# Shaping a nanobody against YqfC

The surface this nanobody comes to cover is a patch of strands and neighbouring loops on sporulation protein YqfC from Halobacillus. All structures and binding changes here come from computation, and none has been checked by experiment.

Target sequence: MSKWQNQLRNWVSQYFDLPADVMLDLPRITTIGSLHAYVENCTGLLHFSDQEVRIQYRRGELSIKGKDLRIKMMLKEELLLEGELQSIDFKELKEGGVE

Starting nanobody (VHH): QVKLEESGGGLVQAGGSLRLSCAASERLSSLSYMAWFRQAPGAEREFVAVINWGDGSTYYADSVKGRFTISRDNAKVTVYLQMNNLKREDTAVYFCAVKLGGLPTTVGRFYDYWGQGTQVTVSS

Backbone model:
């Protein structure tokens, strides 16, 4: 709503330079050191605490662990996470061979 | 301002079934989600199921998968929870919630509007 919120959104889009039309089924994660994670092609948020975020994507789950984790932005298929990131783990669905 | 009104709760014997309903006071966009949460005495509120208002896709907590079915009626702006093979552990106040956009989620604090809750009690 505010001008400042629009400027932040523009800054995130410009800084990450992420292609909006990418047709991949895979999660794309862009990190800036251990401070920010920008997740694309996600399909759901399965768990959130200040120590762990679990994110659904088409082929499985993504687990991001850390400290003071915060969700700064959540869009239809995108999520911006901030905090002290410690690990990023991919887990393919047990039935991922079906799709 | 979306008002949510749950109904269908009650007392049921273990192994039995109940169907919960939740009507929203106004139409929801195709970007919305409706969900059921529950809170047992002395416990934290937990996710049960969510449905995408637009495409009807669903997601369930592991503890209810195969026994509960979430569904919707877009015309009545109503979401349902069909609960089968009920267990004592399903005893809780069941809450309906709406999220107006973003990702579907199991995390309650991201839901925008909440109903008052309806009690489900499963006796042995």
């Amino acid at each position: 709503m505010s001008k400042w919120q629009n400027q932040l959104r523009n800054w995130v889009s410009q800084y990450f330079d992420l292609p909006a039309d990418v047709m991949l089924d895979l999660p794309r994660i862009t990190t800036i050191g251990s401070l920010h994670a920008y997740v694309e092609n996600c399909t759901g948020l399965l768990h959130f605490s200040d120590q762990e975020v679990r994110i659904q994507y088409r082929r499985g789950e993504l687990s991001i662990k850390g400290k003071d984790l915060r969700i700064k932005m959540m869009l239809k298929e995108e999520l911006l996470l901030e905090g002290e990131l410690q690990s990023i783990d991919f887990k393919e669905l047990k039935e991922g061979g079906v799709e | 301002q979306v008002k949510l009104e749950e109904s269908g709760g009650g007392l049921v014997q273990a192994g039995g079934s109940l169907r919960l309903s939740c009507a929203a006071s106004e139409r929801l966009s195709s970007l919305s989600y409706m969900a059921w949460f529950r809170q047992a005495p002395g416990a934290e509120r937990e996710f049960v199921a969510v449905i995408n208002w637009g495409d009807g896709s669903t997601y369930y907590a592991d503890s209810v998968k195969g026994r509960f079915t979430i569904s919707r009626d877009n015309a009545k702006v109503t979401v349902y929870l069909q609960m089968n093979n009920l267990k004592r552990e399903d005893t809780a106040v069941y809450f309906c919630a709406v999220k107006l956009g973003g990702l579907p989620t199991t995390v309650g604090r991201f839901y925008d509007y909440w109903g008052q809750g309806t009690q489900v009690t499963v006796s042995s």

Residues are numbered sequentially along each chain, not by an antibody scheme. Each design makes one swap in the binder and is compared with the baseline, the best design so far. The first baseline is the starting nanobody, which has no reliable modelled position on the target.

## Design 1: Leu103Gln

Q: Can Leu103Gln, in the binder's CDR3 loop, be regarded as beneficial for predicted binding?

A: No, it is predicted to be detrimental. A branched hydrocarbon becomes a polar amide, but neither version docks convincingly, so contacts cannot explain the drop. Leucine stays.

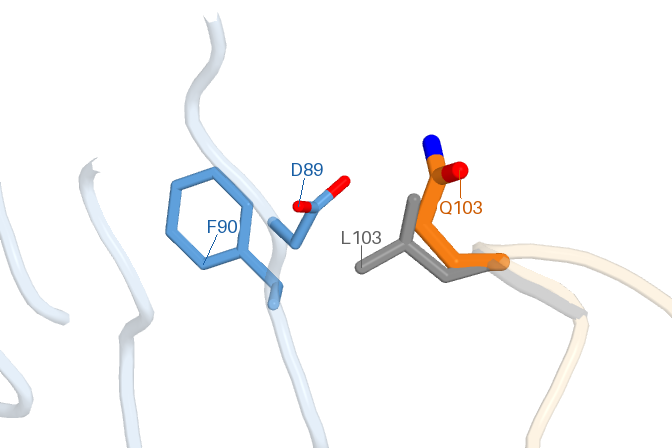
Leu103Gln near target Asp89 and Phe90, with the old binder laid onto the new pose, the old side chain gray, the new one orange and target residues blue. Each close-up shows one of several predicted models, with close polar atoms joined by dashes; the text goes by what most predictions agree on, which may be fewer bonds.

## Design 2: Thr105Gly

Q: Is predicted binding impaired by Thr105Gly in CDR3?

A: Yes, it is impaired. Glycine removes the side chain and loosens the backbone, although with placement uncertain before and after, no particular contact can be blamed. The baseline stands.

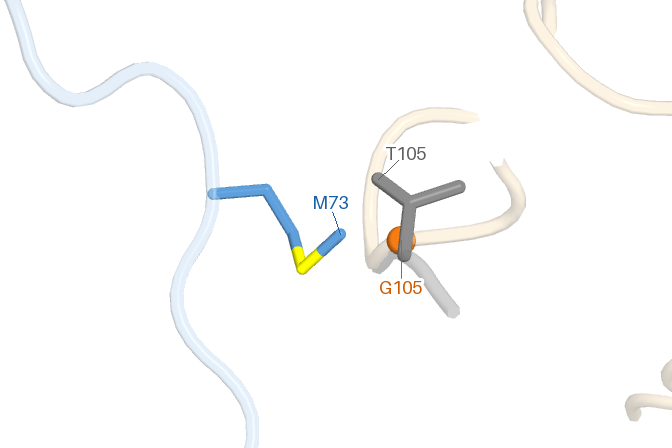
Thr105Gly near target Met73, with the old binder laid onto the new pose.

## Design 3: Leu103Met

Q: Does Leu103Met raise, lower or preserve predicted binding?

A: It raises it greatly. The previously unsettled binder now has a defined position, with Met103 nestled against target Cys42, Gly44, Leu45, Met74, Lys76, Glu77 and Leu79. Methionine is nonpolar like leucine, but unbranched and longer in reach. It may therefore fit where leucine is the wrong shape and glutamine too polar. This design becomes the baseline.

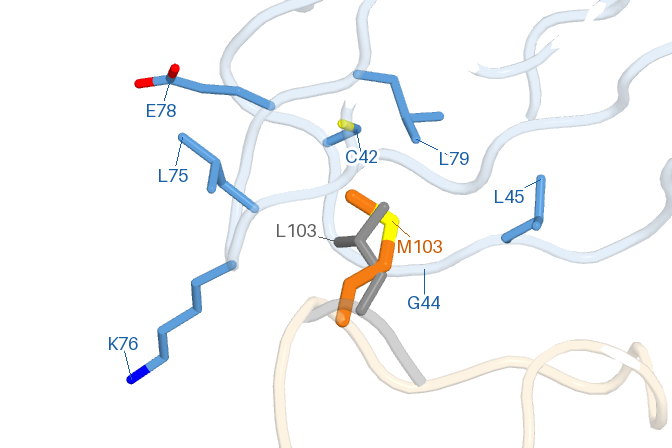
Leu103Met with target Cys42, Gly44, Leu45, Leu75, Lys76, Glu78 and Leu79.

## Design 4: Thr106Val

Q: Does the model count Thr106Val, in CDR3, as beneficial for engaging the target?

A: No, it is highly detrimental. Binder Thr106 pairs backbone to backbone with target Leu45, rests against Leu46 and hydrogen-bonds to the Leu46 backbone. With valine, no dependable pose remains. The two side chains are nearly the same shape, so the missing hydroxyl is the likely cause. Threonine is kept.

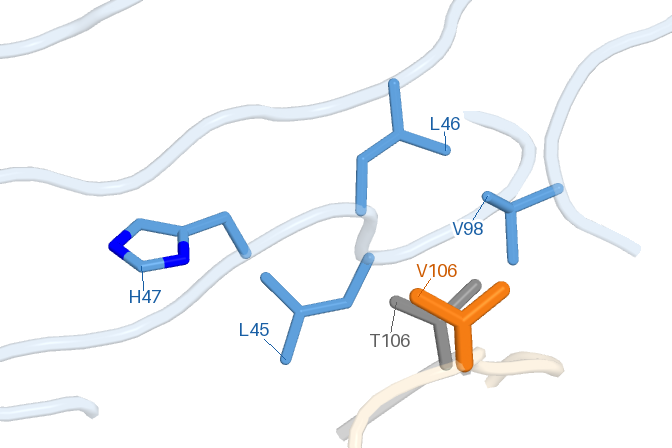
Thr106Val with target Leu45, Leu46, His47 and Val98.

## Design 5: Gly102Tyr

Q: Is binding expected to suffer from Gly102Tyr in CDR3?

A: Yes, severely. Binder Gly102 only grazes target Met74, Leu75 and Lys76, and with tyrosine the binder no longer settles in place. There is probably too little room for an aromatic ring here, right beside binder Met103. The swap is dropped.

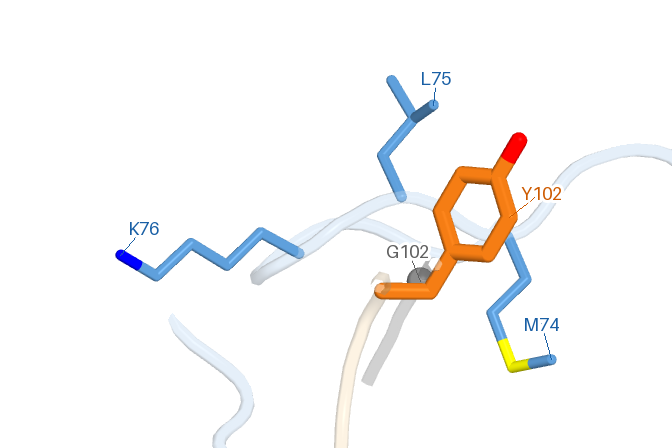
Gly102Tyr with target Met74, Leu75 and Lys76.

## Design 6: Phe110Leu

Q: Does Phe110Leu, in CDR3, raise, lower or preserve modelled binding?

A: It lowers it sharply. Binder Phe110 lies against a hydrophobic cluster of target Leu45, Phe48, Ile71 and Met74, whereas the leucine variant cannot be placed with confidence. Leucine is also hydrophobic, but presumably too small to replace a broad, flat ring. The baseline is unchanged.

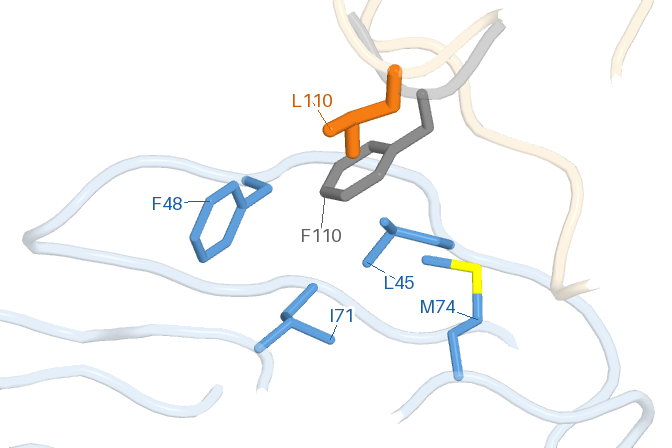
Phe110Leu with target Leu45, Phe48, Ile71 and Met74, the variant laid onto the earlier design's pose.

## Design 7: Arg109Gln

Q: Can Arg109Gln, in CDR3, be expected to benefit binding?

A: Yes, it is predicted to be beneficial. Both side chains lean on target Phe48, so the contacts do not explain the gain. A shorter, neutral residue may simply be easier to accommodate at the edge of a hydrophobic patch. Gln109 joins Met103 in the baseline.

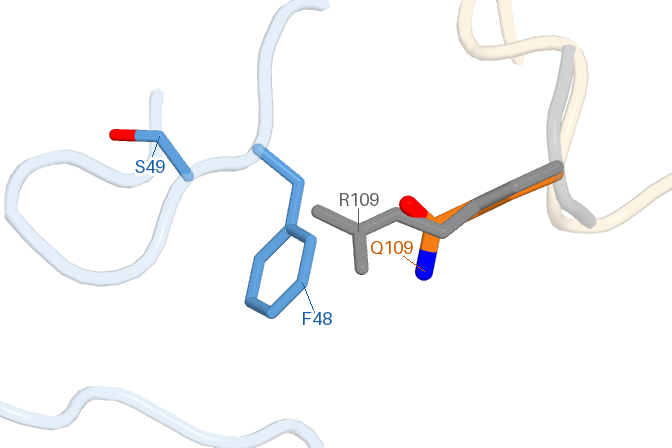
Arg109Gln with target Phe48 and Ser49.

## Design 8: Phe110Asn

Q: Is modelled binding impaired by Phe110Asn?

A: Yes, badly. The binder adopts a different pose, in which Asn110 touches target Lys76 instead of Leu45, Phe48, Ile71 and Met74. A small polar amide is a poor partner for those nonpolar side chains, which plausibly explains the move. Phenylalanine stays.

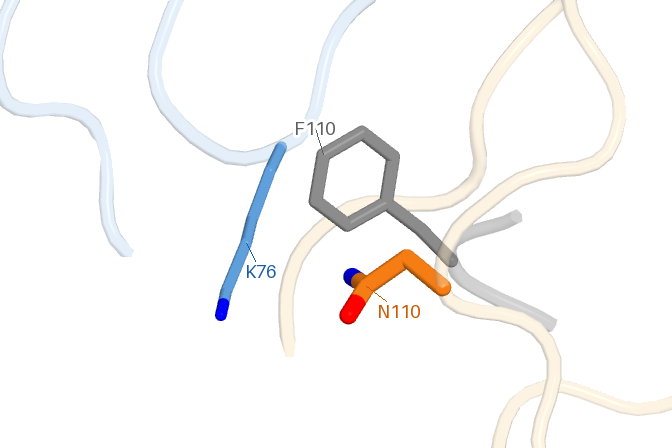
Phe110Asn with target Lys76, the old binder laid onto the new pose.

## Design 9: Thr105Val

Q: Does Thr105Val raise, lower or preserve computed binding?

A: It lowers it by a wide margin. Binder Thr105 both touches target Leu45 and hydrogen-bonds to its backbone. Valine keeps the touch and adds Met74, while binder Thr106 regains contact with target Leu46, but the hydrogen bond from position 105 disappears. The extra packing apparently cannot pay for that loss, and the swap is discarded.

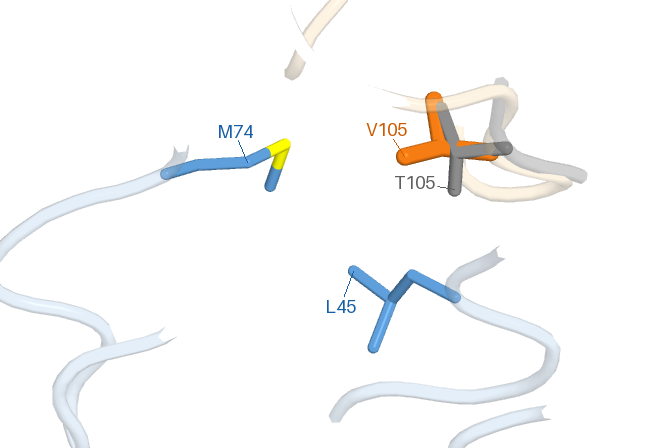
Thr105Val with target Leu45 and Met74.

## Design 10: Phe110Leu with Gln109 present

Q: Can Phe110Leu be regarded as beneficial for predicted binding now that the baseline carries Gln109?

A: No, it is strongly detrimental again. This time there is a pose to inspect: Leu110 merely brushes target Leu45, Ile71 and Met74, and misses Phe48. Binder Met103 also loses target Leu79, and binder Gln109 loses Phe48. Underfilling this one site seems to loosen other parts of the loop, and Phe110 remains.

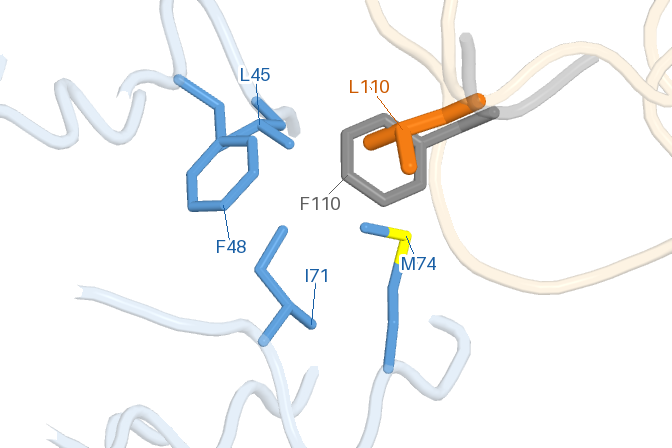
Phe110Leu with target Leu45, Phe48, Ile71 and Met74.

## Design 11: Pro104Met

Q: Is predicted binding impaired by Pro104Met in CDR3?

A: Not at all; it is enhanced. Proline sits against target Thr43 and Gly44 and forms a backbone hydrogen bond with Leu45. Methionine keeps Gly44 and the bond but gives up Thr43, so added contacts are not the explanation. Opening proline's rigid ring may let the loop lie more comfortably along the target strand. The baseline now carries Met103, Met104 and Gln109.

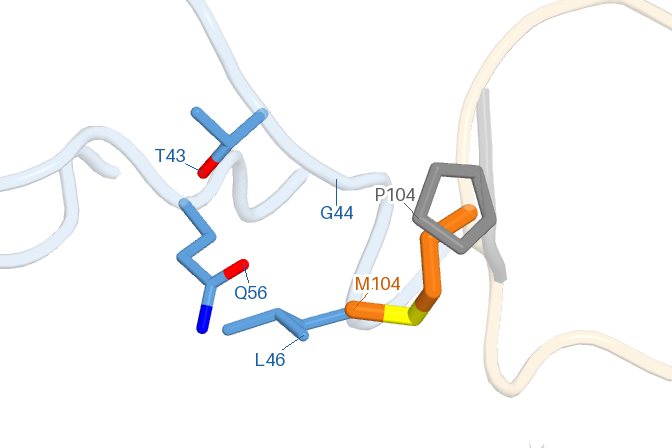
Pro104Met with target Thr43, Gly44, Leu46 and Gln56.

## Design 12: Tyr33Ile

Q: Does Tyr33Ile, in CDR1, raise, lower or preserve predicted binding?

A: It lowers it. Neither residue makes lasting contact with the target, but binder Met104 loses target Gly44 while binder Thr106 picks up Leu46. The effect looks indirect, perhaps because a ring at position 33 supports CDR3 better than a branched chain does. Tyrosine is retained.

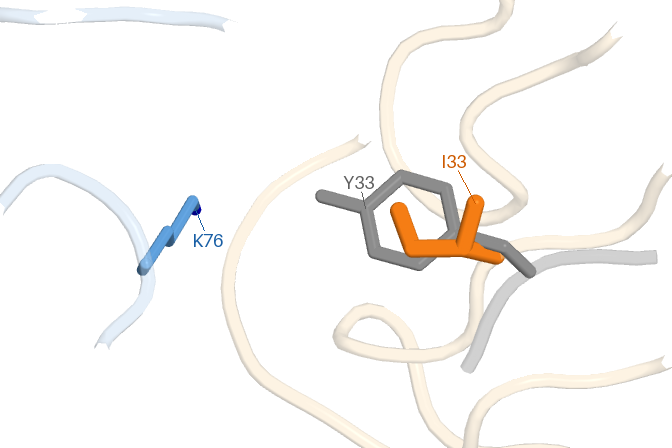
Tyr33Ile with target Lys76.

## Design 13: Gly102Ala

Q: Does the model count Gly102Ala as beneficial for binding?

A: No, it is essentially inconsequential. Alanine settles against target Met74 and Leu75, which glycine only skims, and binder Thr106 gains contact with target Leu46. The site seems to have room for a methyl group, though not for tyrosine's ring, and the closer contact brings no evident reward. The baseline keeps glycine.

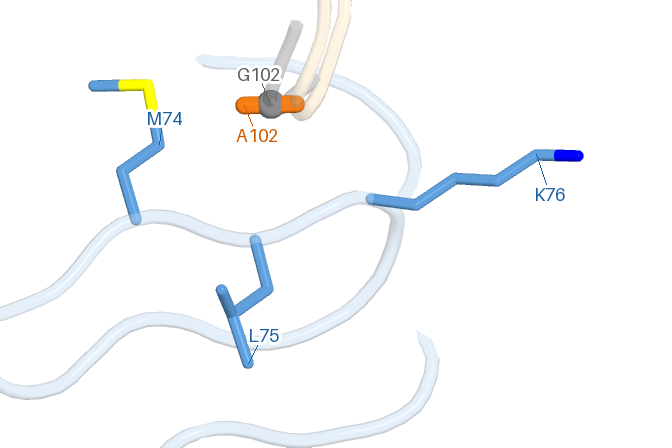
Gly102Ala with target Met74, Leu75 and Lys76.

## Design 14: Met103Ser

Q: Is computed binding impaired by Met103Ser?

A: Yes, drastically. In this baseline, Met103 contacts target Cys42, Gly44, Leu45, Met74, Lys76, Glu77, Glu78 and Leu79, and its backbone hydrogen-bonds to that of Leu75. Serine leaves the binder without a credible pose. A short polar side chain probably cannot fill this space, which supports the idea of methionine as an anchor. Met103 stays.

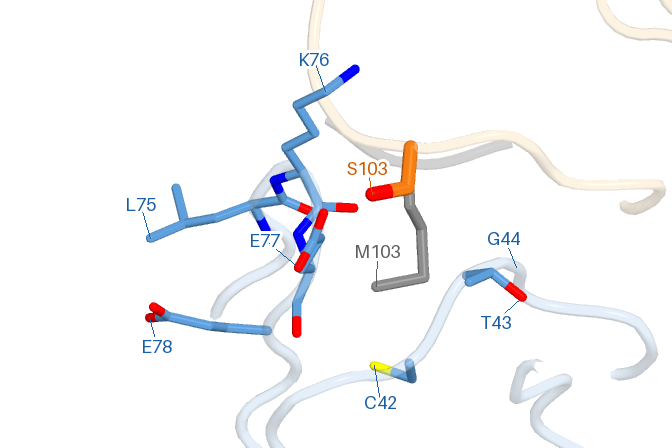
Met103Ser with target Cys42, Thr43, Gly44 and Leu75 through Glu78, the variant laid onto the earlier design's pose.

## Design 15: Tyr59Leu

Q: Does Tyr59Leu, in CDR2, raise, lower or preserve modelled binding?

A: It lowers it. Binder Tyr59 rests on target Leu46, whereas leucine makes only glancing contact with Leu46 and Gln56. Binder Thr106 gains Leu46, but binder Met104 loses target Gly44. Tyrosine's longer, flatter side chain likely covers Leu46 better, and it stays in the baseline.

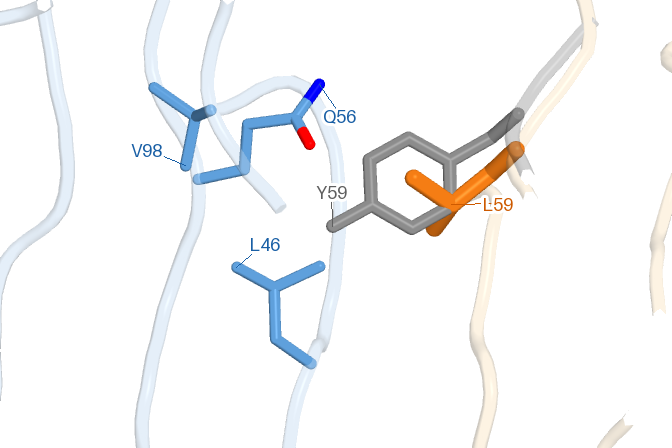
Tyr59Leu with target Leu46, Gln56 and Val98.

## Design 16: Tyr33His

Q: Can Tyr33His be expected to benefit binding?

A: No, it is predicted to make little difference. Like tyrosine, histidine has no persistent contact with the target. That it is tolerated where isoleucine is not fits the idea that a flat ring here helps the binder hold its own shape. The swap is not carried forward.

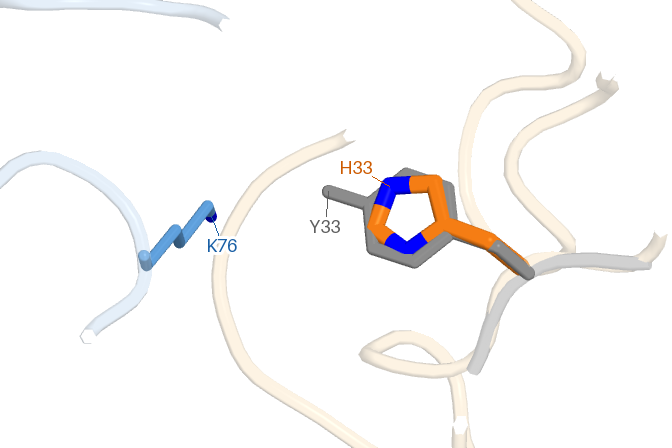
Tyr33His with target Lys76.

## Design 17: Thr105Ile

Q: Is predicted binding impaired by Thr105Ile?

A: Yes, heavily. Like valine, isoleucine touches target Leu45 and Met74 but cannot make threonine's hydrogen bond to the Leu45 backbone. Binder Met103 also loses its backbone bond with target Leu75 and its contact with Glu78. The hydroxyl is again the likely missing piece, and the added bulk may nudge the loop. Threonine stays.

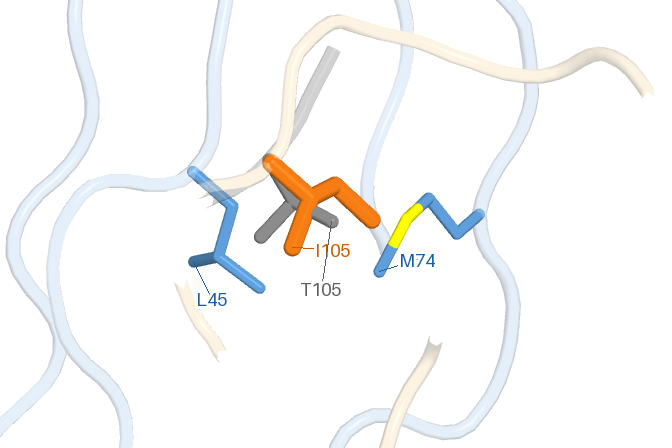
Thr105Ile with target Leu45 and Met74.

## What this target wants from a binder

The best design overall is design 11, carrying Leu103Met/Pro104Met/Arg109Gln. It has a confidently modelled interface and is predicted to bind far better than the start.

Final nanobody: QVKLEESGGGLVQAGGSLRLSCAASERLSSLSYMAWFRQAPGAEREFVAVINWGDGSTYYADSVKGRFTISRDNAKVTVYLQMNNLKREDTAVYFCAVKLGGMMTTVGQFYDYWGQGTQVTVSS

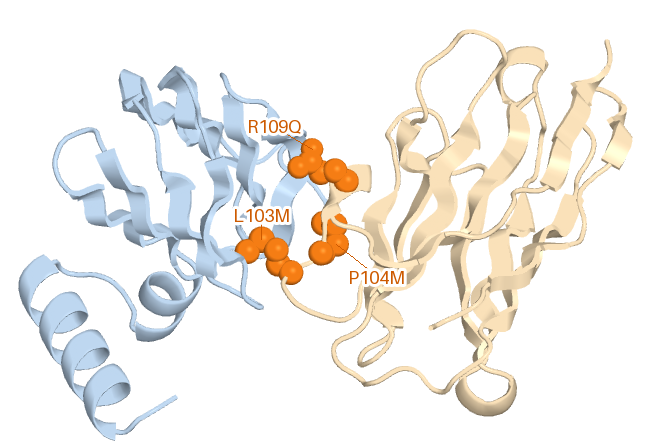
The whole final complex, with the target pale blue, the binder pale orange and the side chains that differ from the start as orange spheres.

The predictions favor an interface carried by CDR3, with two hydrophobic anchors. At binder position 103 they favor long, flexible methionine, reaching between the target's Cys42 to Leu45 and Met74 to Leu79 stretches. At 110 they favor phenylalanine's ring against target Leu45, Phe48, Ile71 and Met74.

Between the anchors, binder residues 104 and 106 pair with the backbone of target Leu45, and methionine is preferred to proline at 104. Threonine is favored at both 105 and 106, probably because its hydroxyl bonds to the backbone of target Leu45 and Leu46 respectively. Binder Val107, never varied, lies against target Leu45, His47 and Phe48. Around this core, the predictions favor glutamine over arginine at 109, glycine or alanine at 102, tyrosine at 59 and a ring at 33.

The swaps to avoid, by these predictions, are those that shrink either anchor or make it polar, put bulk at 102, replace the rings at 33 or 59 with branched chains, or trade either threonine's hydroxyl for more hydrophobic packing.